The target, a Staphylococcus single-stranded DNA-binding protein, poses a mixed chemical problem. The site combines a folded surface rich in polar and basic side chains with a long acidic tail dotted with hydrophobic residues. A binder has to accommodate both kinds of charge while holding a stretch of chain that has little regular structure of its own.

Target sequence: MINKVIYSGRIATDLKLRKSKNDKSYVFFNIAVPRQFDNDRTDFINCVVWGKQAESLVNYQSKGNLIILEGSTETYKKDNINMSRCLVEKIIFLENKKDYVAEDDINDEFISADDLPF

Starting design, a 93-residue minibinder: GVRVLVKFSRRRLLRLMSEERKRAIRENVRELQERVRGLEGEIKINIRLLSPSRLIFRLELRSPDRSYYEAQAVDSPEDAKEFFREFIRAILR

Computed backbone of the complex, before any changes:
Amino acid sequence: MINKVIYSGRIATDLKLRKSKNDKSYVFFNIAVPRQFDNDRTDFINCVVWGKQAESLVNYQSKGNLIILEGSTETYKKDNINMSRCLVEKIIFLENKKDYVAEDDINDEFISADDLPF
Amino acid sequence: GVRVLVKFSRRRLLRLMSEERKRAIRENVRELQERVRGLEGEIKINIRLLSPSRLIFRLELRSPDRSYYEAQAVDSPEDAKEFFREFIRAILR
Repeated sequence: MINKVIYSGRIATDLKLRKSKNDKSYVFFNIAVPRQFDNDRTDFINCVVWGKQAESLVNYQSKGNLIILEGSTETYKKDNINMSRCLVEKIIFLENKKDYVAEDDINDEFISADDLPF
Repeated sequence: GVRVLVKFSRRRLLRLMSEERKRAIRENVRELQERVRGLEGEIKINIRLLSPSRLIFRLELRSPDRSYYEAQAVDSPEDAKEFFREFIRAILR
């Protein structure tokens, strides 16, 4: 059986990373996809992405950025209403910034908020 | 009570942060401390400089009853302030 979607469009919402009960990172977001033959109409597709891809999305992309994504349609009920979303499987960032720094492995420790160095 | 802890990933880069960013962080952390005094648990704030213009804030509440985590990258003090306030609203609900 086949359940596959591919979208290209712009991120339409702020990107907020959340964690599930099982400590898995995720982001819910919308992608704005202009209709191919009617540029006055735009579809806003609900998406969810998990794990390392969710982390990368929050770190390196923002509302307004152009992406391509591939995933599958996932359905669910909310208040007895049938809903759907795209479960994202693969993302390509089309608008990369080159000045991001790699994460440092130096382990700084938590300090009390009262002891901020500034 | 609640204990609020802060960590700066890549602490040496704090010297490269503008006074405006430092002031905004201090103000946001103080507002959080004041508004969550009635909670129990621990709030961890991890701050990382992703680029010269971009910070990521990772905020986590852990309490006997629950945990709650949000993270967002921001490019301005105004966006940071809104993110902290949204986090505060979420955990005070």

All structures and effects described here come from computational prediction, not from measurement. Each step is made on, and compared with, the working design, meaning the best one so far. Residues belong to the binder unless assigned to the target.

## Step 1: F8E/K22G/R54T

With F8E/K22G/R54T, predicted affinity decreases sharply, and no reliable pose emerges. In the starting design, Phe8 in strand 1 lies against target Leu116, Pro117 and Phe118, and Lys22 in helix 2 also touches target Phe118. Arg54 in strand 3 hydrogen-bonds to target Ser62 and the backbone of target Val58, Asn59 and Gln61, and rests on target Tyr100. Placing charge at a hydrophobic patch or shortening either long side chain could be responsible.

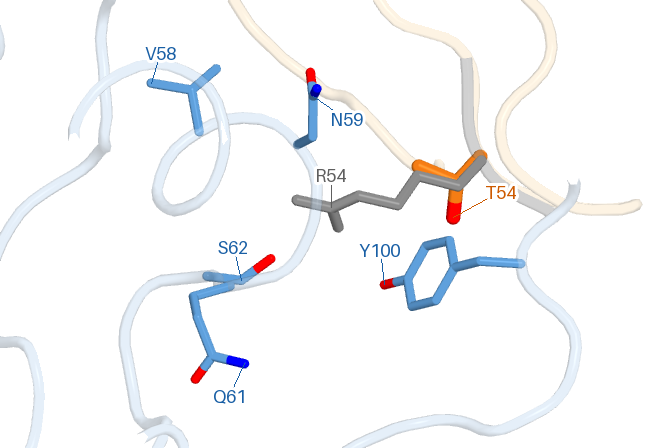
R54T laid onto the earlier pose near target Val58, Asn59, Gln61, Ser62 and Tyr100, with the old side chain gray, the new one orange and target residues blue. Each close-up shows one of several predicted models, with close polar atoms joined by dashes; the text goes by what most predictions agree on, which may be fewer bonds.

## Step 2: R26D

R26D ranks far lower. Arg26 in helix 2 lies against the target's last residue, Phe118, and hydrogen-bonds to its backbone. Aspartate is shorter and acidic, which may matter beside the chain end in this design, but the variant's pose is too uncertain to tell.

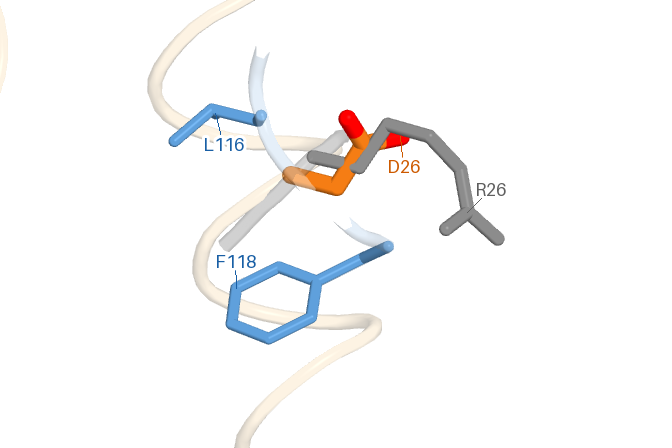
R26D beside target Leu116 and Phe118.

## Step 3: K7M/Y68I/E70A

The mutations K7M/Y68I/E70A make the modelled interaction much weaker, leaving no dependable pose. Lys7 in strand 1 runs along target Asp108, Glu109 and Phe110, while Tyr68 and Glu70 in strand 4 contact target Arg18. Two complementary charges and an aromatic ring disappear together, so their effects cannot be separated.

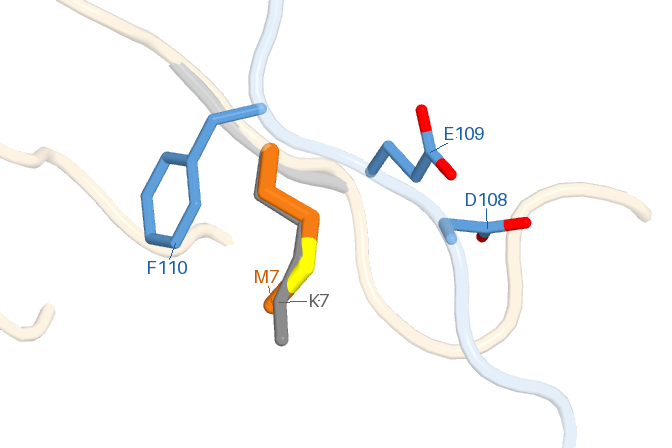
K7M on the earlier pose, with target Asp108, Glu109 and Phe110.

## Step 4: V29M/R54H/E86R

V29M/R54H/E86R ranks far below the working design and cannot be placed with confidence. Val29 in helix 2 touches target Leu116, and Glu86 in helix 3 forms a salt bridge with target Lys16. Methionine might crowd the first contact, arginine might repel the lysine, and histidine probably cannot span Arg54's hydrogen bonds.

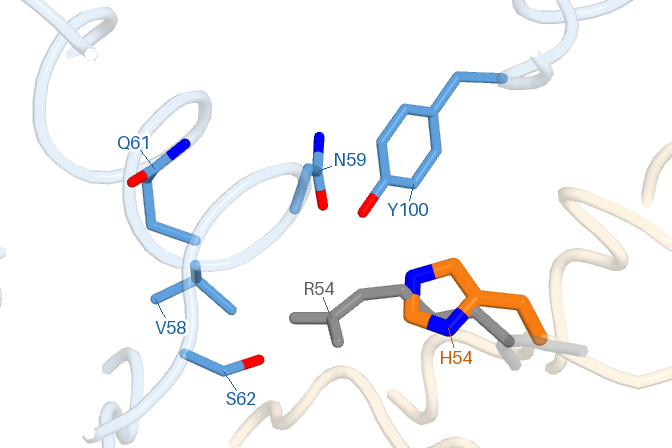
R54H on the earlier pose, with target Val58, Asn59, Gln61, Ser62 and Tyr100.

## Step 5: R54E/Y69M/E86D

For R54E/Y69M/E86D, predicted affinity decreases steeply, again without a trustworthy pose. Glutamate cannot donate Arg54's hydrogen bonds, methionine lacks the ring that Tyr69 lays against target Leu17, Arg18 and Lys19, and aspartate has less reach toward target Lys16. All three Arg54 replacements rank far lower, but each comes with other mutations.

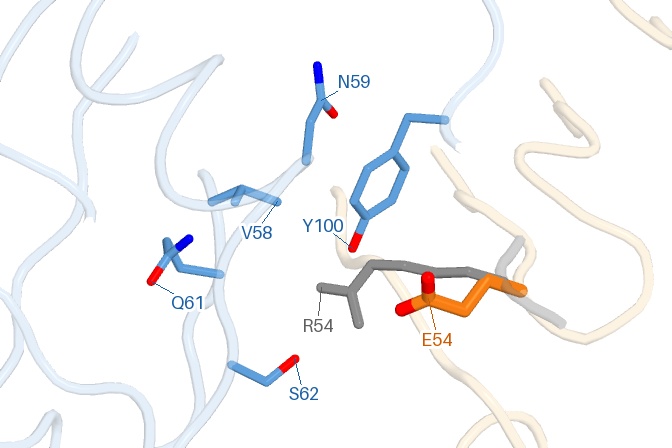
R54E on the earlier pose, with target Val58, Asn59, Gln61, Ser62 and Tyr100.

## Step 6: F8L

F8L makes the modelled interaction stronger and joins the working design. Leu8 keeps contact with target Pro117 and Phe118 but loses target Leu116, while Arg10 comes away from target Asp104. These losses do not explain the gain, though a smaller hydrophobic side chain may let the tail settle more easily.

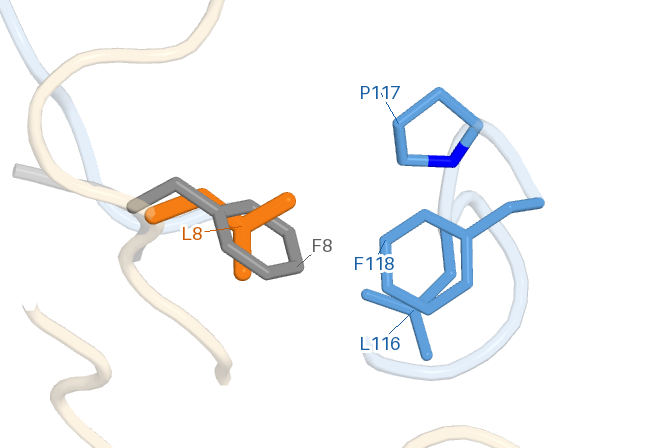
F8L with target Leu116, Pro117 and Phe118.

## Step 7: I56V

With I56V, the design ranks much lower and has no reliable pose. Ile56 in strand 3 only grazes target Val58 and Asn59, so its contacts hardly account for the cost of losing one carbon.

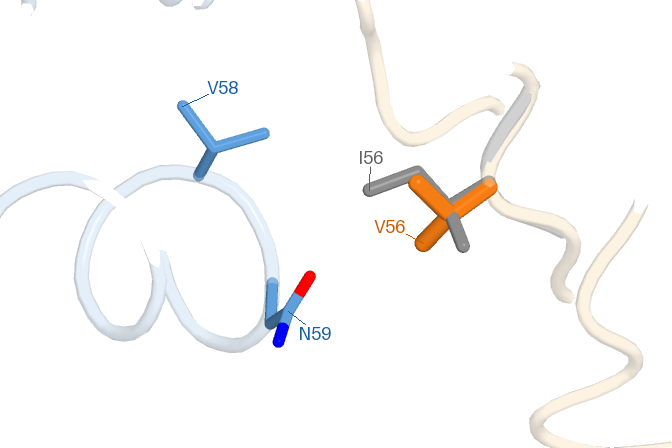
I56V on the earlier pose, near target Val58 and Asn59.

## Step 8: S9Y/L14G/E86S

Predicted affinity decreases greatly with S9Y/L14G/E86S, and the pose becomes uncertain. Ser9, in a loop, brushes target Asp105 and Asp108, and Leu14 in helix 1 just reaches target Phe118. A bulky tyrosine, a helix-destabilizing glycine and removal of Glu86's salt bridge are all plausible causes.

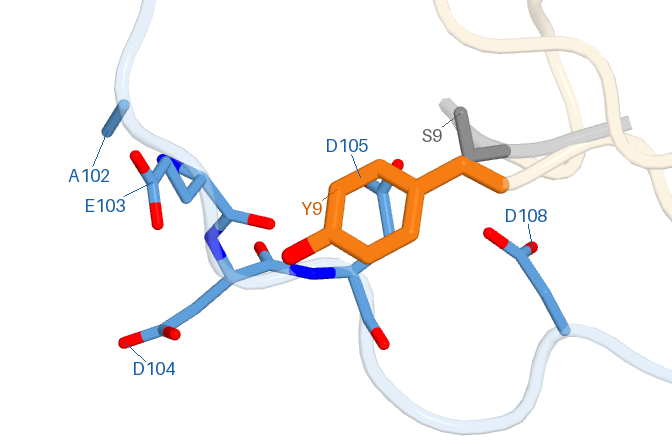
S9Y on the earlier pose, near target Ala102, Glu103, Asp104, Asp105 and Asp108.

## Step 9: R10N/L13R/R26D

R10N/L13R/R26D ranks higher, and all three mutations are carried forward. Arg10, in the loop, contacted target Val101 through Glu103; Asn10 instead hydrogen-bonds to the backbone of target Asp104 and, through its own backbone, to target Asp108. Arg13 in helix 1 keeps leucine's contact with target Val101, takes over Arg10's bond to the backbone of target Ala102, and forms a salt bridge with target Asp104.

Asp26 only skims target Leu116 and Phe118, while Leu8 regains target Leu116 and Arg12 meets target Ile106. No single mutation can be credited, but the contrast with step 2 suggests that the effect of R26D depends on the surrounding sequence.

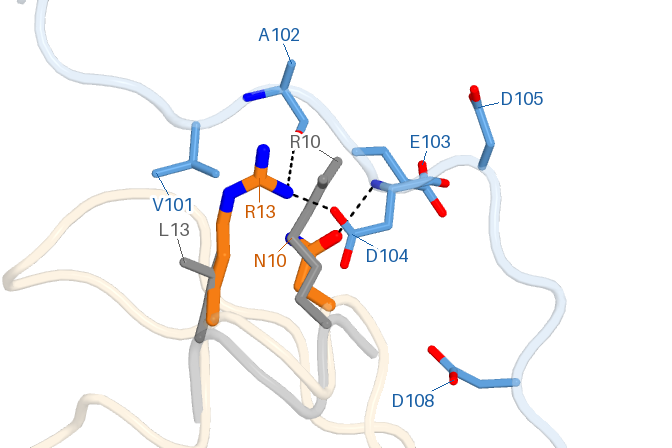
R10N and L13R with target Val101, Ala102, Glu103, Asp104, Asp105 and Asp108.

## Step 10: E70F

After E70F, the modelled interaction gets much weaker. Glu70 lay against target Arg18, whereas Phe70 meets target Ile92 and Leu94 in a shifted pose, and Asn10, Arg12 and Arg13 each lose a tail contact. The acid may help position strand 4 on the basic surface.

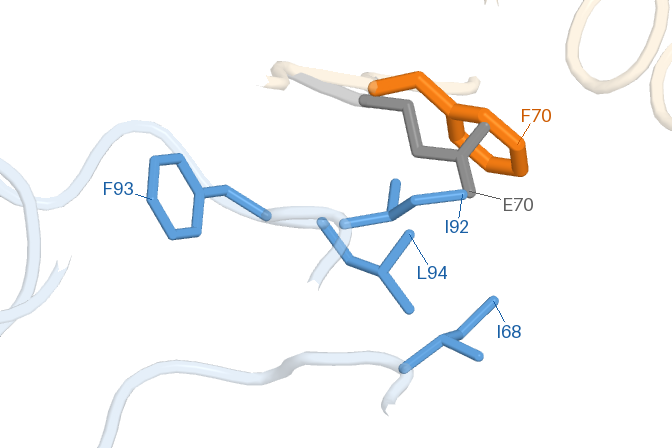
E70F with the old binder laid onto the new pose, near target Ile68, Ile92, Phe93 and Leu94.

## Step 11: A71Y

A71Y brings a large decrease in predicted affinity. Like alanine, Tyr71 in strand 4 contacts target Leu17 and pairs with its backbone. It also reaches target Val58 and hydrogen-bonds to target Asn59, but Arg54 loses target Tyr100 and Arg13 loses its bond to target Ala102. The added bulk may disturb the fit elsewhere.

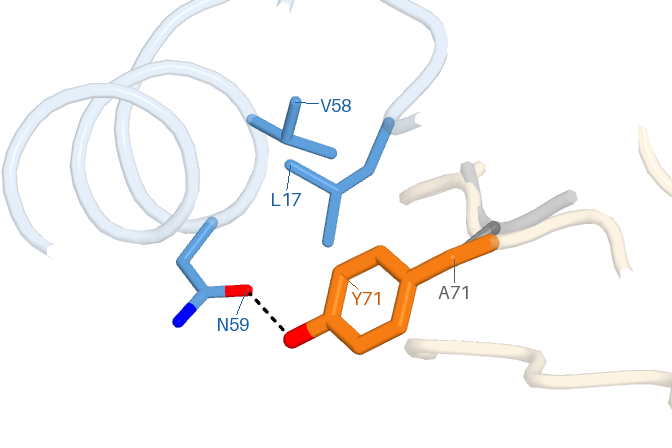
A71Y with target Leu17, Val58 and Asn59.

## Step 12: R58H

With R58H, predicted affinity increases, and the mutation is kept. Arg58 in strand 3 formed a salt bridge with target Glu55, while His58 has no persistent partner. Glu70 gains contact with target Lys16, and Asn10, Arg12 and Met17 each give up a tail contact. The contacts do not clearly explain the gain, but the salt bridge appears dispensable.

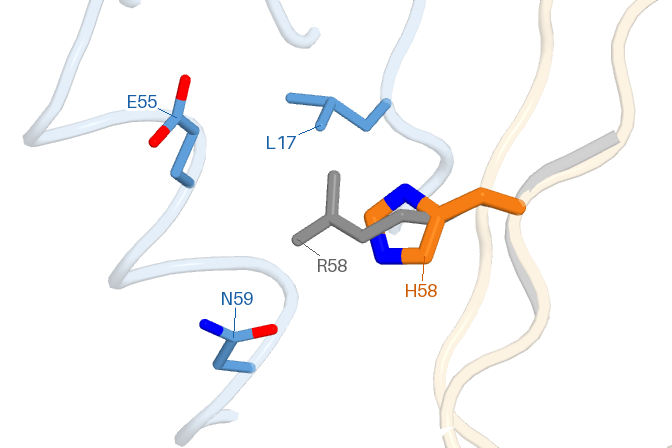
R58H near target Leu17, Glu55 and Asn59.

## Step 13: L50G

The L50G variant ranks far lower. Leu50 in strand 2 nestles against target Asn59 and Tyr100 and pairs with the backbone of target Val101; Gly50 sustains none of this. Arg54 also loses target Tyr100, and Tyr68 loses target Arg18, despite new bonds from Leu8 and Ser9 to target Asn107. Leucine probably anchors the spot where the target's tail meets its folded surface.

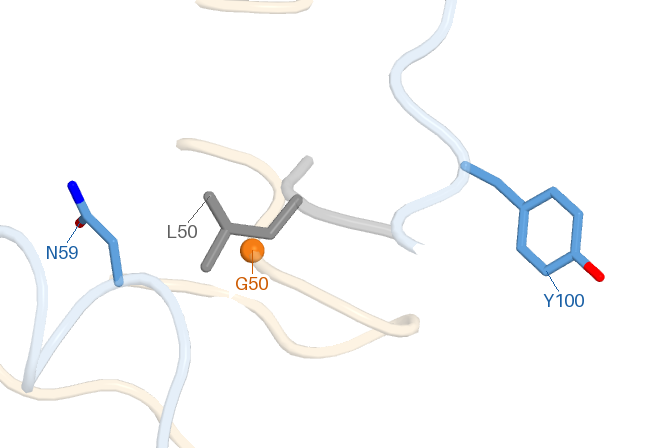
L50G with target Asn59 and Tyr100.

## Step 14: E70A

E70A alone makes the modelled interaction far weaker, with no dependable pose. Glu70 now contacts both target Lys16 and Arg18, and alanine has neither its reach nor its charge. Together with E70F, this suggests that an acid suits the position.

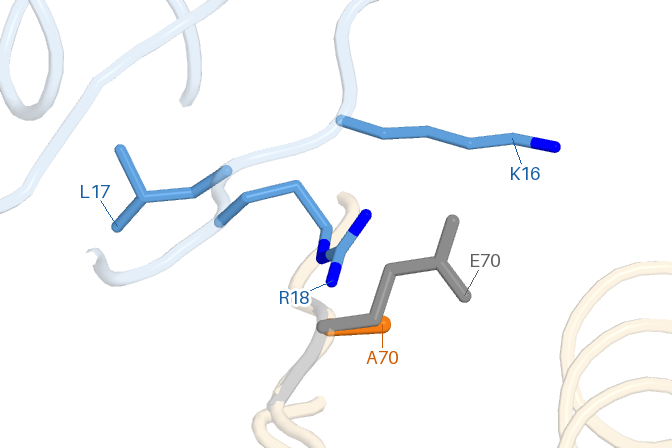
E70A on the earlier pose, with target Lys16, Leu17 and Arg18.

## Step 15: A71E

Predicted affinity decreases markedly for A71E. Glu71 preserves alanine's contact and backbone pairing with target Leu17. Asn10 and Arg12 gain tail contacts, but Tyr69 loses target Leu17, Arg48 loses target Glu103 and Pro52 loses target Asp99. Since tyrosine also ranks far lower here, size is a likelier shared problem than charge.

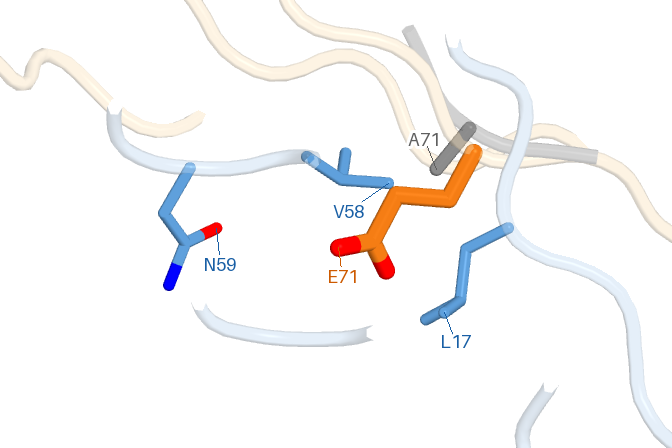
A71E with target Leu17, Val58 and Asn59.

## Step 16: K22N

K22N leaves the ranking essentially unchanged and is not adopted. Asn22 touches target Phe118 as lysine does, although Leu8 loses target Leu116. This contact does not seem to need a positive charge.

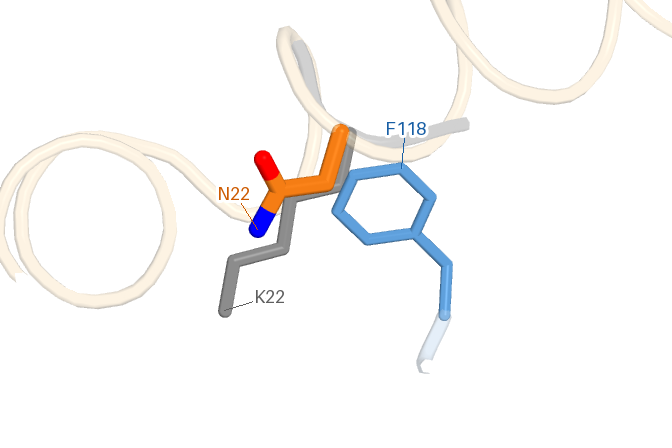
K22N beside target Phe118.

## Step 17: P52Q

The modelled interaction holds about steady with P52Q, so the working design keeps proline. Pro52, in a loop, rests on target Asp99, which glutamine only grazes. The contact probably contributes little.

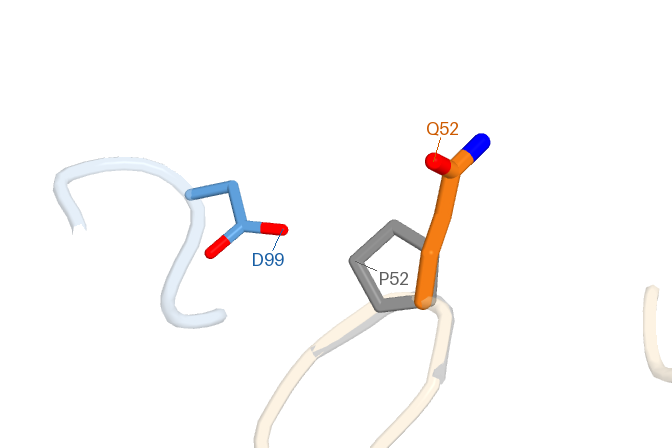
P52Q beside target Asp99.

## Step 18: R13L

R13L, a return to the starting residue, ranks about level and is not carried forward. By now Arg13 only brushes target Val101. Leu13 sits more firmly against it, and Arg12 forms a salt bridge with target Asp104. Arginine at 13 therefore seems optional in this context.

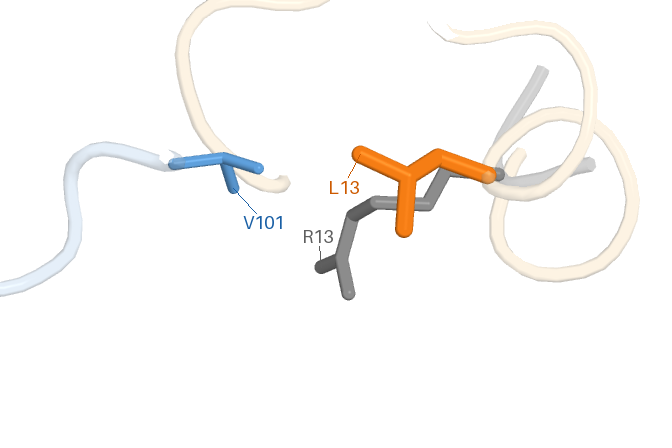
R13L beside target Val101.

## The final design

The best design is the one from step 12, carrying F8L/R10N/L13R/R26D/R58H. It ranks far above the start, and its interface is predicted with confidence.

Final sequence: GVRVLVKLSNRRRLRLMSEERKRAIDENVRELQERVRGLEGEIKINIRLLSPSRLIFHLELRSPDRSYYEAQAVDSPEDAKEFFREFIRAILR

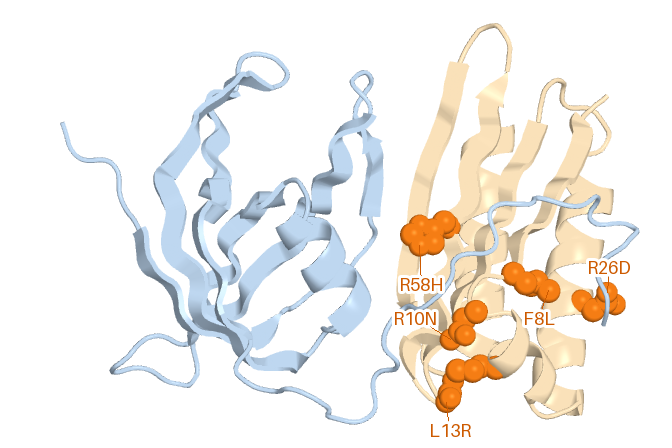
The whole final complex, with the target pale blue, the binder pale orange and side chains that differ from the start as orange spheres.

## What this target wants

Along the tail, the predictions favor backbone pairing backed by hydrophobic contact. Val4 and Val6 pair with target Ala113 and Ile111, while Leu8, Ile25 and Val29 cover target Leu116 through Phe118. Leucine is preferred to phenylalanine at 8.

Where the tail meets the folded surface, they favor hydrophobic Leu50 and retaining Ile56. The long hydrogen-bond donor Arg54 also looks valuable, though it is never changed alone. On the target's Lys16 to Lys19 stretch, they favor an acid at 70 and a small residue at 71. Tyr68, Tyr69 and Glu86 contribute contacts there but are only tested in combinations.

Positions 13, 22 and 52 tolerate the alternatives tried, and histidine outranks arginine at 58 despite losing a salt bridge. The predictions argue against glycine at 50, valine at 56, nonpolar residues at 70 and larger side chains at 71, even ones that add contacts.